The target was a SiaC family regulatory phosphoprotein domain-containing protein from Bacteroidota: MFILGLVFLKKEKMEKLIVKPSRTNPYICFDPVNKVYEISGNSFPENPQLVFEPIFNWLNSNIQKIEHRIELNLMAIYFNSASNRLLLKLFRFLEEQAQAGKDIEVVWNYMDEEIQNDGILFSRILKLPFRMVPVTSID

The starting binder was a 90-residue minibinder: PPPSLVAQLAGTPEGRRLEAYLLRRRRQLRRELPQATRDQARYRRQAAAYARAHGGFTGAERREVEQDLAAWDFQKLMALSRLELVRRQL

Folding the sequences together gives this model.
Amino acid sequence: MFILGLVFLKKEKMEKLIVKPSRTNPYICFDPVNKVYEISGNSFPENPQLVFEPIFNWLNSNIQKIEHRIELNLMAIYFNSASNRLLLKLFRFLEEQAQAGKDIEVVWNYMDEEIQNDGILFSRILKLPFRMVPVTSID
Amino acid sequence: PPPSLVAQLAGTPEGRRLEAYLLRRRRQLRRELPQATRDQARYRRQAAAYARAHGGFTGAERREVEQDLAAWDFQKLMALSRLELVRRQL
């Protein structure tokens, strides 16, 4: 109880972002306490800007407070091309943060050649580190 | 080179469904290219109108516009990559 001020500040600064998946929208979990950073499932929404806006808002508010390595797990089953355009914008934001000293890696999980090729394309145009991981399922 | 997935399943109901799916997928991807081009052109016109109304771009605004335009180019590149995969499966 003697560090209530620190606990209060830590809790207030480090709220997590969780967005439940739907048929057209991905699962999103950015949890700095447990060091979980994940975007997974499907993304073919009518307006992909609305899917990615909470992620940008969360990062703008929280990225400077994060002192640990960020492993962002991408576990796409199907992302349409418009969603991937927004994902590129996210990766460029993270690239800028990495160039400014944040320790960030994208873990690109793939079950098929289409998703593997998407990750290769991202990795070729970005200086942000990508780790390519073959998987048999995405839960 | 090994036969395509459609060729491996030739003469089966599964093969006919796969082919029908891949042909629909190809048509969809082919439509995505001109759609991205039109959306990029619209964005470019909106950016130009903004610049006229505000006396140009700041350095940060110019970088954002350039990145956004390049993101549509990337969207088209990804659609082309996906079209090649469909072609190989047919």

The site on the target comprised a loop from Tyr78 to Asn80 and helical surfaces bearing hydrophobic residues (Leu88, Leu121, Phe122, Ile125), basic ones (Arg85, Lys89) and acidic ones (Glu113, Glu114, Asp118). The binder met it mainly with its third helix, helped by its second. All structures and binding outcomes here were computed, not measured.

The first trial put asparagine in place of the binder's Gln28, lysine in place of Gln75 and lysine in place of Leu85. Predicted binding was far weaker, and no reliable pose emerged. Gln75 had hydrogen-bonded to the target's Arg85, which might repel a lysine, while Leu85 had rested against the target's Glu113 and Glu114. Without a pose, no single change could be blamed.

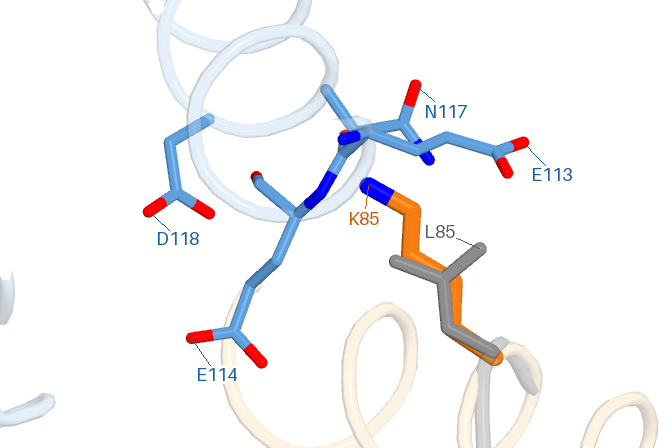
Lysine in place of Leu85, laid onto the earlier pose near Glu113 and Glu114, with the old side chain gray, the new one orange and target residues blue. Dashes in these pictures mark polar contacts in a single prediction; some don't hold up in repeat predictions, and the text doesn't count them.

Glutamate in place of Asp68, with leucine in place of Ala70, was computed to be unfavorable. The longer acid kept the salt bridge to the target's Lys89 and added one to its Arg85, while position 70 made no lasting contact before or after. These contacts did not explain the decline.

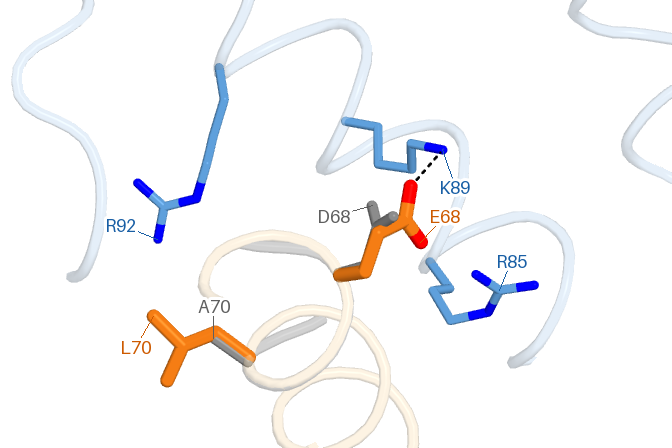
Glutamate in place of Asp68 and leucine in place of Ala70, with the target's Arg85, Lys89 and Arg92.

Trial 3 combined arginine in place of Glu32, leucine in place of Phe74 and glycine in place of Leu85. It underperformed badly in silico. Arg32 lost the hydrogen bond to the target's Ser81, and Gly85 had no side chain to lay against Glu113 and Glu114. Leu74 still touched the target's Leu88 and Phe122 but no longer Leu121 or Ile125, suggesting that it covered this hydrophobic patch less well than a ring.

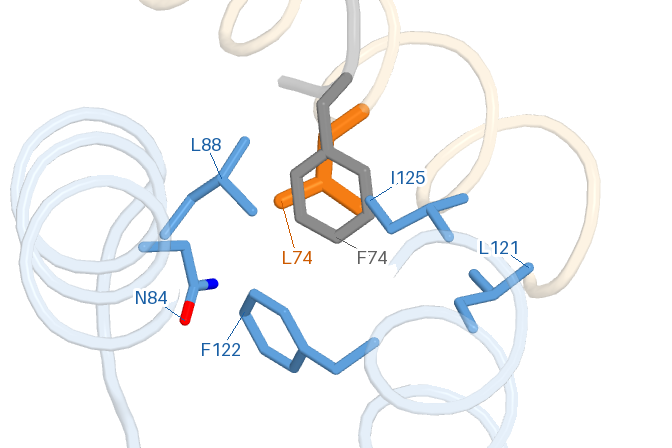
Leucine in place of Phe74, with the target's Leu88, Leu121, Phe122 and Ile125.

Tyrosine in place of Glu32, isoleucine in place of Leu77 and asparagine in place of Met78 were predicted to destabilize the complex severely. The binder could not be placed with confidence. Met78 had lain against the target's Asn84, Asp118 and Phe122, and a short polar amide may have filled that space poorly, though the other changes could also have contributed.

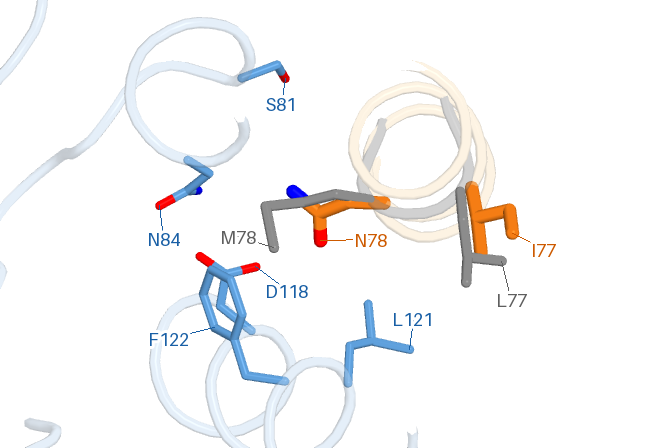
Asparagine in place of Met78 and isoleucine in place of Leu77, laid onto the earlier pose near the target's Asp118, Leu121 and Phe122.

With phenylalanine in place of both Ala71 and Trp72, predicted binding was weaker. Phe71 reached beyond the target's Arg85 to Asn84 and Leu88, but Phe72 lacked the tryptophan's contact with Arg85. The binder's Gln75 also left Arg85, and its Glu32 lost the hydrogen bond to the target's Ser81. The added bulk at 71 may have disturbed its neighbors.

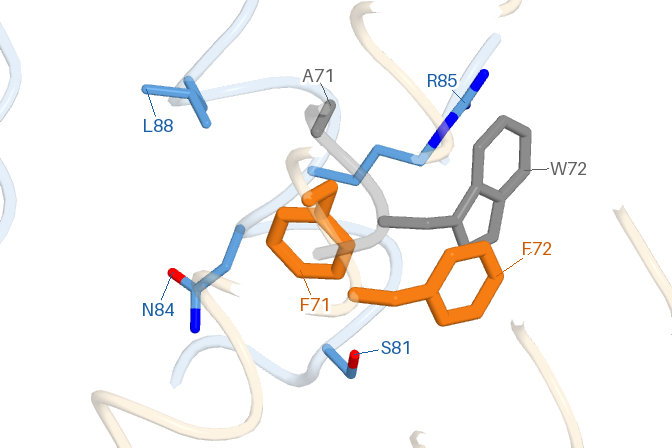
Phenylalanine in place of Ala71 and Trp72, with the target's Asn84, Arg85 and Leu88.

Trial 6 placed phenylalanine at Arg25, arginine at Met78 and glutamate at Arg88 of the binder. The set was computed to be highly unfavorable and gave no trustworthy pose. Arg25 and Arg88 had formed salt bridges with the target's Glu114 and Glu113, respectively. Neither replacement could do so, and a charge at 78 would probably have been costly to bury beside the target's Phe122.

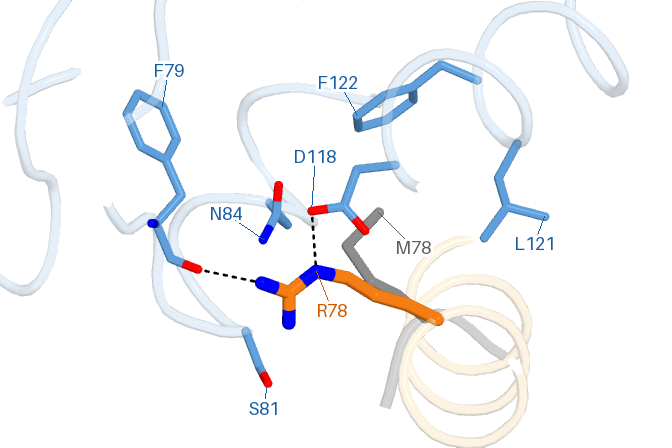
Arginine in place of Met78, with the target's Asn84, Asp118, Leu121 and Phe122.

Leucine in place of Asp68 and glycine in place of Ala70 underperformed in silico. The salt bridge to the target's Lys89 disappeared, as did the distant one between the binder's Arg88 and the target's Glu113. Gly70 made no lasting contact, but glycine tends to loosen helices, so either change could have mattered.

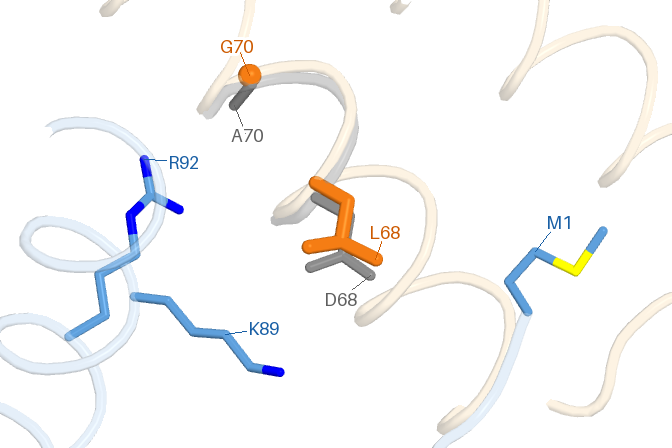
Leucine in place of Asp68 and glycine in place of Ala70, with the target's Lys89 and Arg92.

Trial 8 introduced phenylalanine in place of Trp72, glutamate in place of Gln75 and asparagine in place of the binder's Ser81. Predicted binding was stronger, and all three changes were carried forward. Glu75 turned a hydrogen bond with the target's Arg85 into a salt bridge and also bonded to the backbone of its Ala82. Phe72 kept contact with Arg85, and Asn81 settled against the target's Leu121. The new charge pair was a plausible source of the gain, although it was not tested alone.

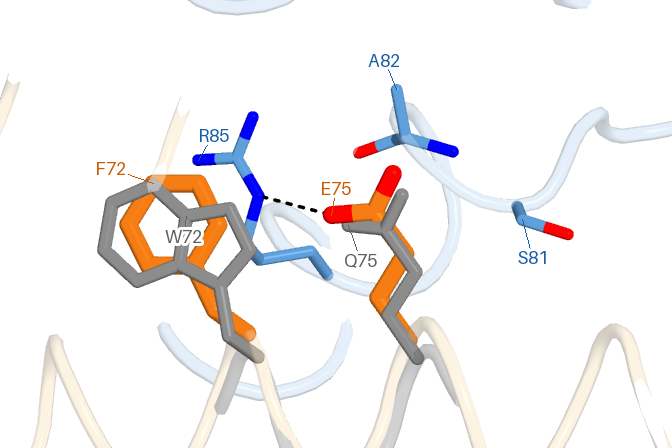
Glutamate in place of Gln75 and phenylalanine in place of Trp72, with the target's Ser81, Ala82 and Arg85.

Tyrosine in place of Arg25, together with isoleucine in place of Met78, was predicted to stabilize the complex further, and this became the best design so far. Tyr25 stayed against the target's Tyr78 and traded the salt bridge with Glu114 for packing and a hydrogen bond. Ile78 gave up the target's Phe122 for its Ser81 while keeping Asn84 and Asp118, and the binder's Phe74 and Leu77 gained contacts with Asn84 and Leu121, respectively. Better packing may have outweighed the loss of several polar interactions.

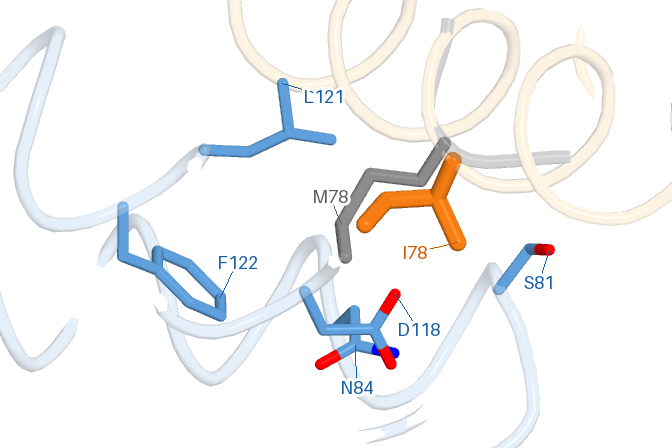
Isoleucine in place of Met78, with the target's Ser81, Asn84, Asp118 and Phe122.

Trial 10 used leucine in place of Asp68, methionine in place of Leu77 and phenylalanine in place of Arg82. Predicted binding was much weaker than for the best design so far, with no dependable pose. Arg82 had bridged the target's Glu114 and Asp118 and hydrogen-bonded to the backbone of its Phe79. Phenylalanine could do neither, and Leu68 could not pair with the target's Lys89.

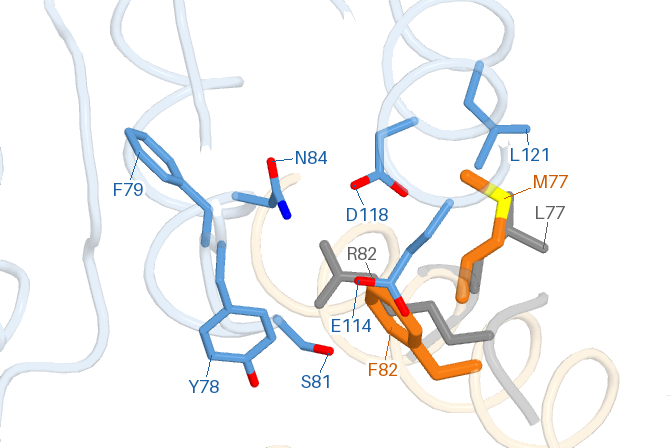
Phenylalanine in place of Arg82 and methionine in place of Leu77, laid onto the earlier pose near the target's Phe79, Glu114, Asp118 and Leu121.

Tyrosine in place of Phe72, leucine in place of Ala79 and isoleucine in place of Leu85 left predicted binding about the same and were not kept. Tyr72 still lay against the target's Arg85, Leu79 met its Ser81, and Ile85 added Asn117 to the contacts with Glu113 and Glu114. These similar side chains at 72 and 85 apparently did the same jobs as the old ones.

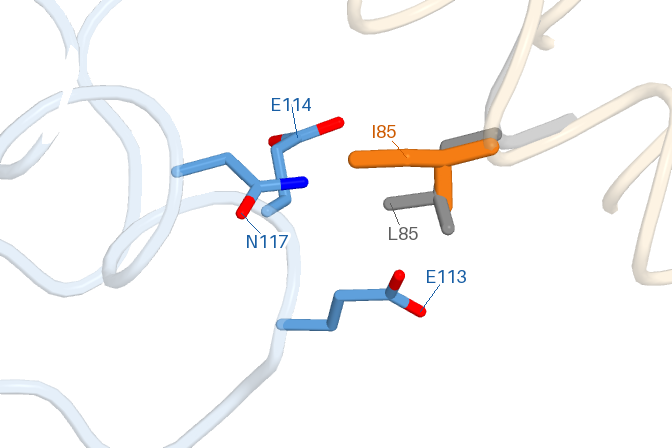
Isoleucine in place of Leu85, with the target's Glu113, Glu114 and Asn117.

Glutamine in place of Glu32 and valine in place of Leu85 were computed to be strongly unfavorable. Gln32 kept the hydrogen bond to the target's Ser81 and added bonds to its backbone and to Tyr78, whereas the shorter Val85 touched Glu113 but lost Glu114. Reduced packing or the missing charge may have mattered, but the contacts hardly accounted for so large a fall.

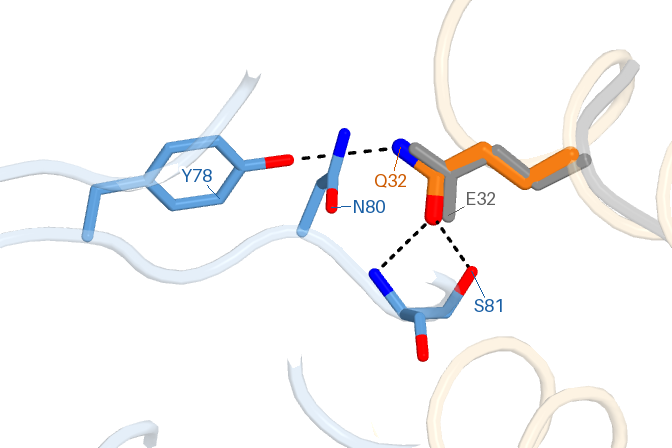
Glutamine in place of Glu32, with the target's Tyr78, Asn80 and Ser81.

In trial 13, asparagine in place of Gln67 and lysine in place of Leu77 were computed to be roughly neutral and were not adopted. Gln67 had only grazed the target's Arg92 and Glu96, so Asn67 had little to lose. Lys77 still rested on the target's Leu121, presumably through the hydrocarbon part of its side chain.

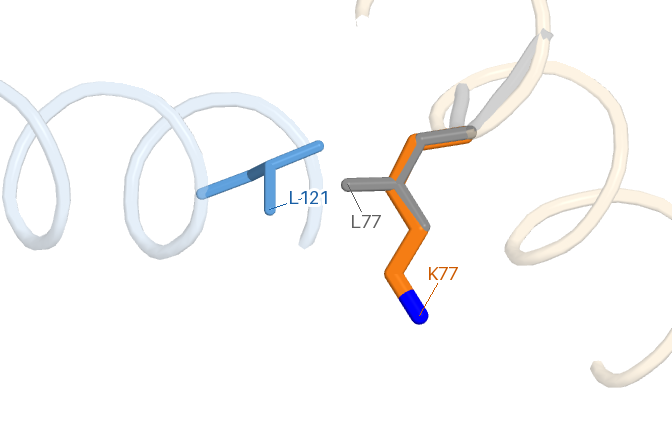
Lysine in place of Leu77, beside the target's Leu121.

Aspartate in place of Gln28, leucine in place of Ala79 and threonine in place of Arg82 were predicted to destabilize the complex greatly. Thr82 still touched the target's Glu114 but lost the salt bridges to it and Asp118, along with the bond to the Phe79 backbone. Asp28 lost the hydrogen bond to the target's Tyr78. Since Leu79 had been tolerated in trial 11, the missing arginine was a likelier cause, perhaps compounded by Asp28.

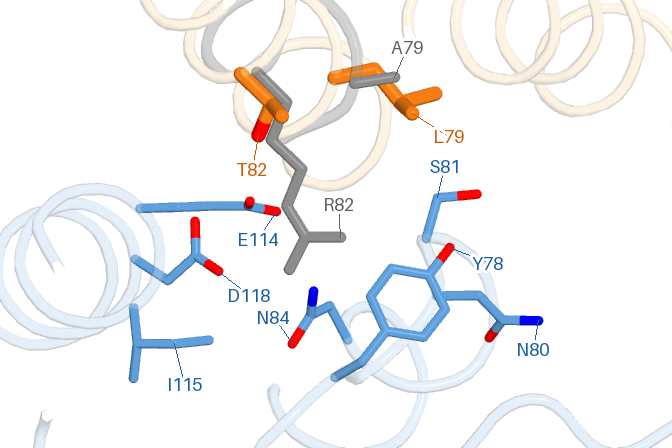
Threonine in place of Arg82 and leucine in place of Ala79, with the target's Ser81, Glu114 and Asp118.

Trial 15 brought isoleucine in place of Gln28, tyrosine in place of Phe72 and tryptophan in place of Phe74. It performed about level with the best design so far in silico and was set aside. Trp74 lost the target's Asn84 but covered Leu88, Leu121, Phe122 and Ile125, and Tyr72 stayed on its Arg85. Ile28 gave up the hydrogen bond to the target's Tyr78, which suggested that this bond was dispensable.

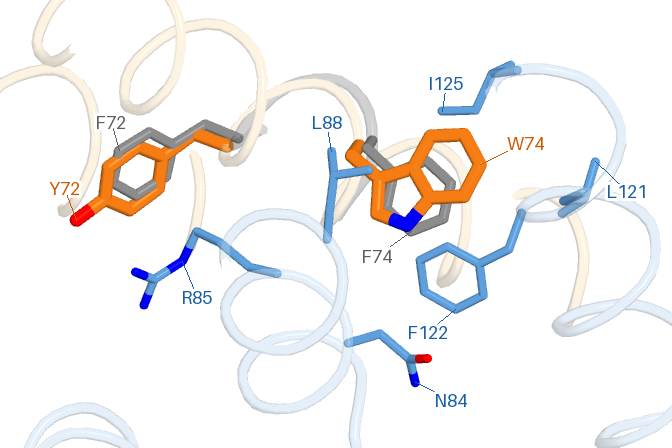
Tryptophan in place of Phe74 and tyrosine in place of Phe72, with the target's Arg85, Leu88, Leu121, Phe122 and Ile125.

With glutamate in place of Asp68 and tyrosine in place of Phe72, predicted binding was essentially unchanged, and neither was retained. Glu68 again paired with the target's Arg85 as well as Lys89, and Tyr72 kept the contact with Arg85. This hinted that Leu70 had been the liability in trial 2, although the surrounding sequence differed.

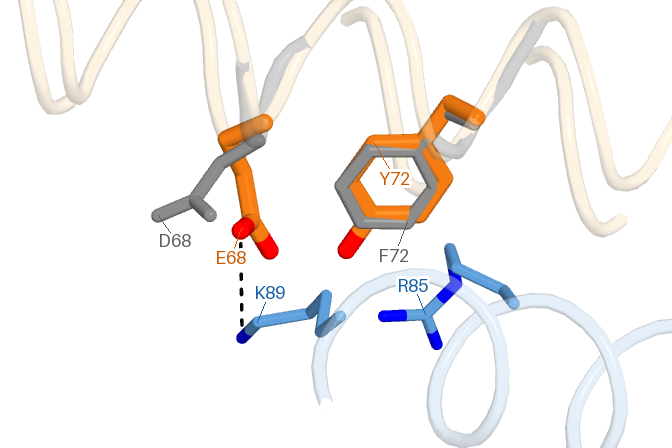
Glutamate in place of Asp68 and tyrosine in place of Phe72, with the target's Arg85 and Lys89.

The best design overall came from trial 9 and carried Tyr25, Phe72, Glu75, Ile78 and Asn81. Its modelled interface was confident, and its predicted binding was far stronger than at the start: PPPSLVAQLAGTPEGRRLEAYLLRYRRQLRRELPQATRDQARYRRQAAAYARAHGGFTGAERREVEQDLAAFDFEKLIALNRLELVRRQL

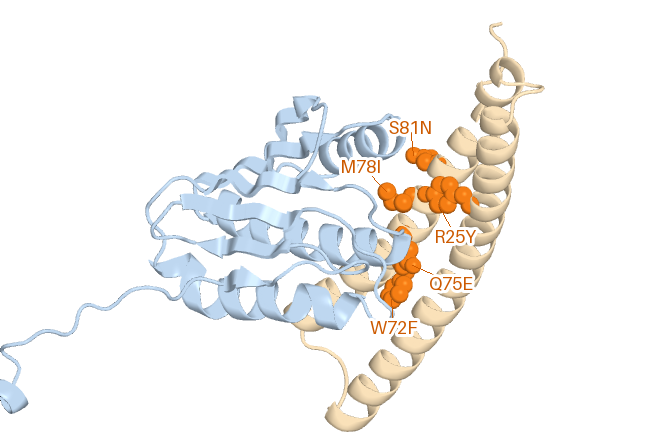
The final complex, with the target pale blue, the binder pale orange and side chains that differ from the start as orange spheres.

The predictions favored a hydrophobic center flanked by matched charges, though every inference came from changes made in groups. At the center, they favored an aromatic ring at binder position 74 over the target's Leu88, Leu121, Phe122 and Ile125, and a nonpolar residue such as isoleucine at 78. On the target's basic side, they favored acids at binder positions 68 and 75 facing Lys89 and Arg85, with a small residue at 71 and an aromatic one at 72. On its acidic side, they favored arginine at binder positions 82 and 88, leucine or isoleucine at 85 and tyrosine at 25, with Glu32 retained near the target's Ser81.

Binder positions 67 and 77 appeared more forgiving. The changes to avoid, judging from the designs with weaker predicted binding, were replacing Arg82 or Glu32, removing the acid at 68, putting asparagine or arginine at 78, and shrinking the side chain at 74 or 85. Extra contacts alone did not reliably improve predicted binding.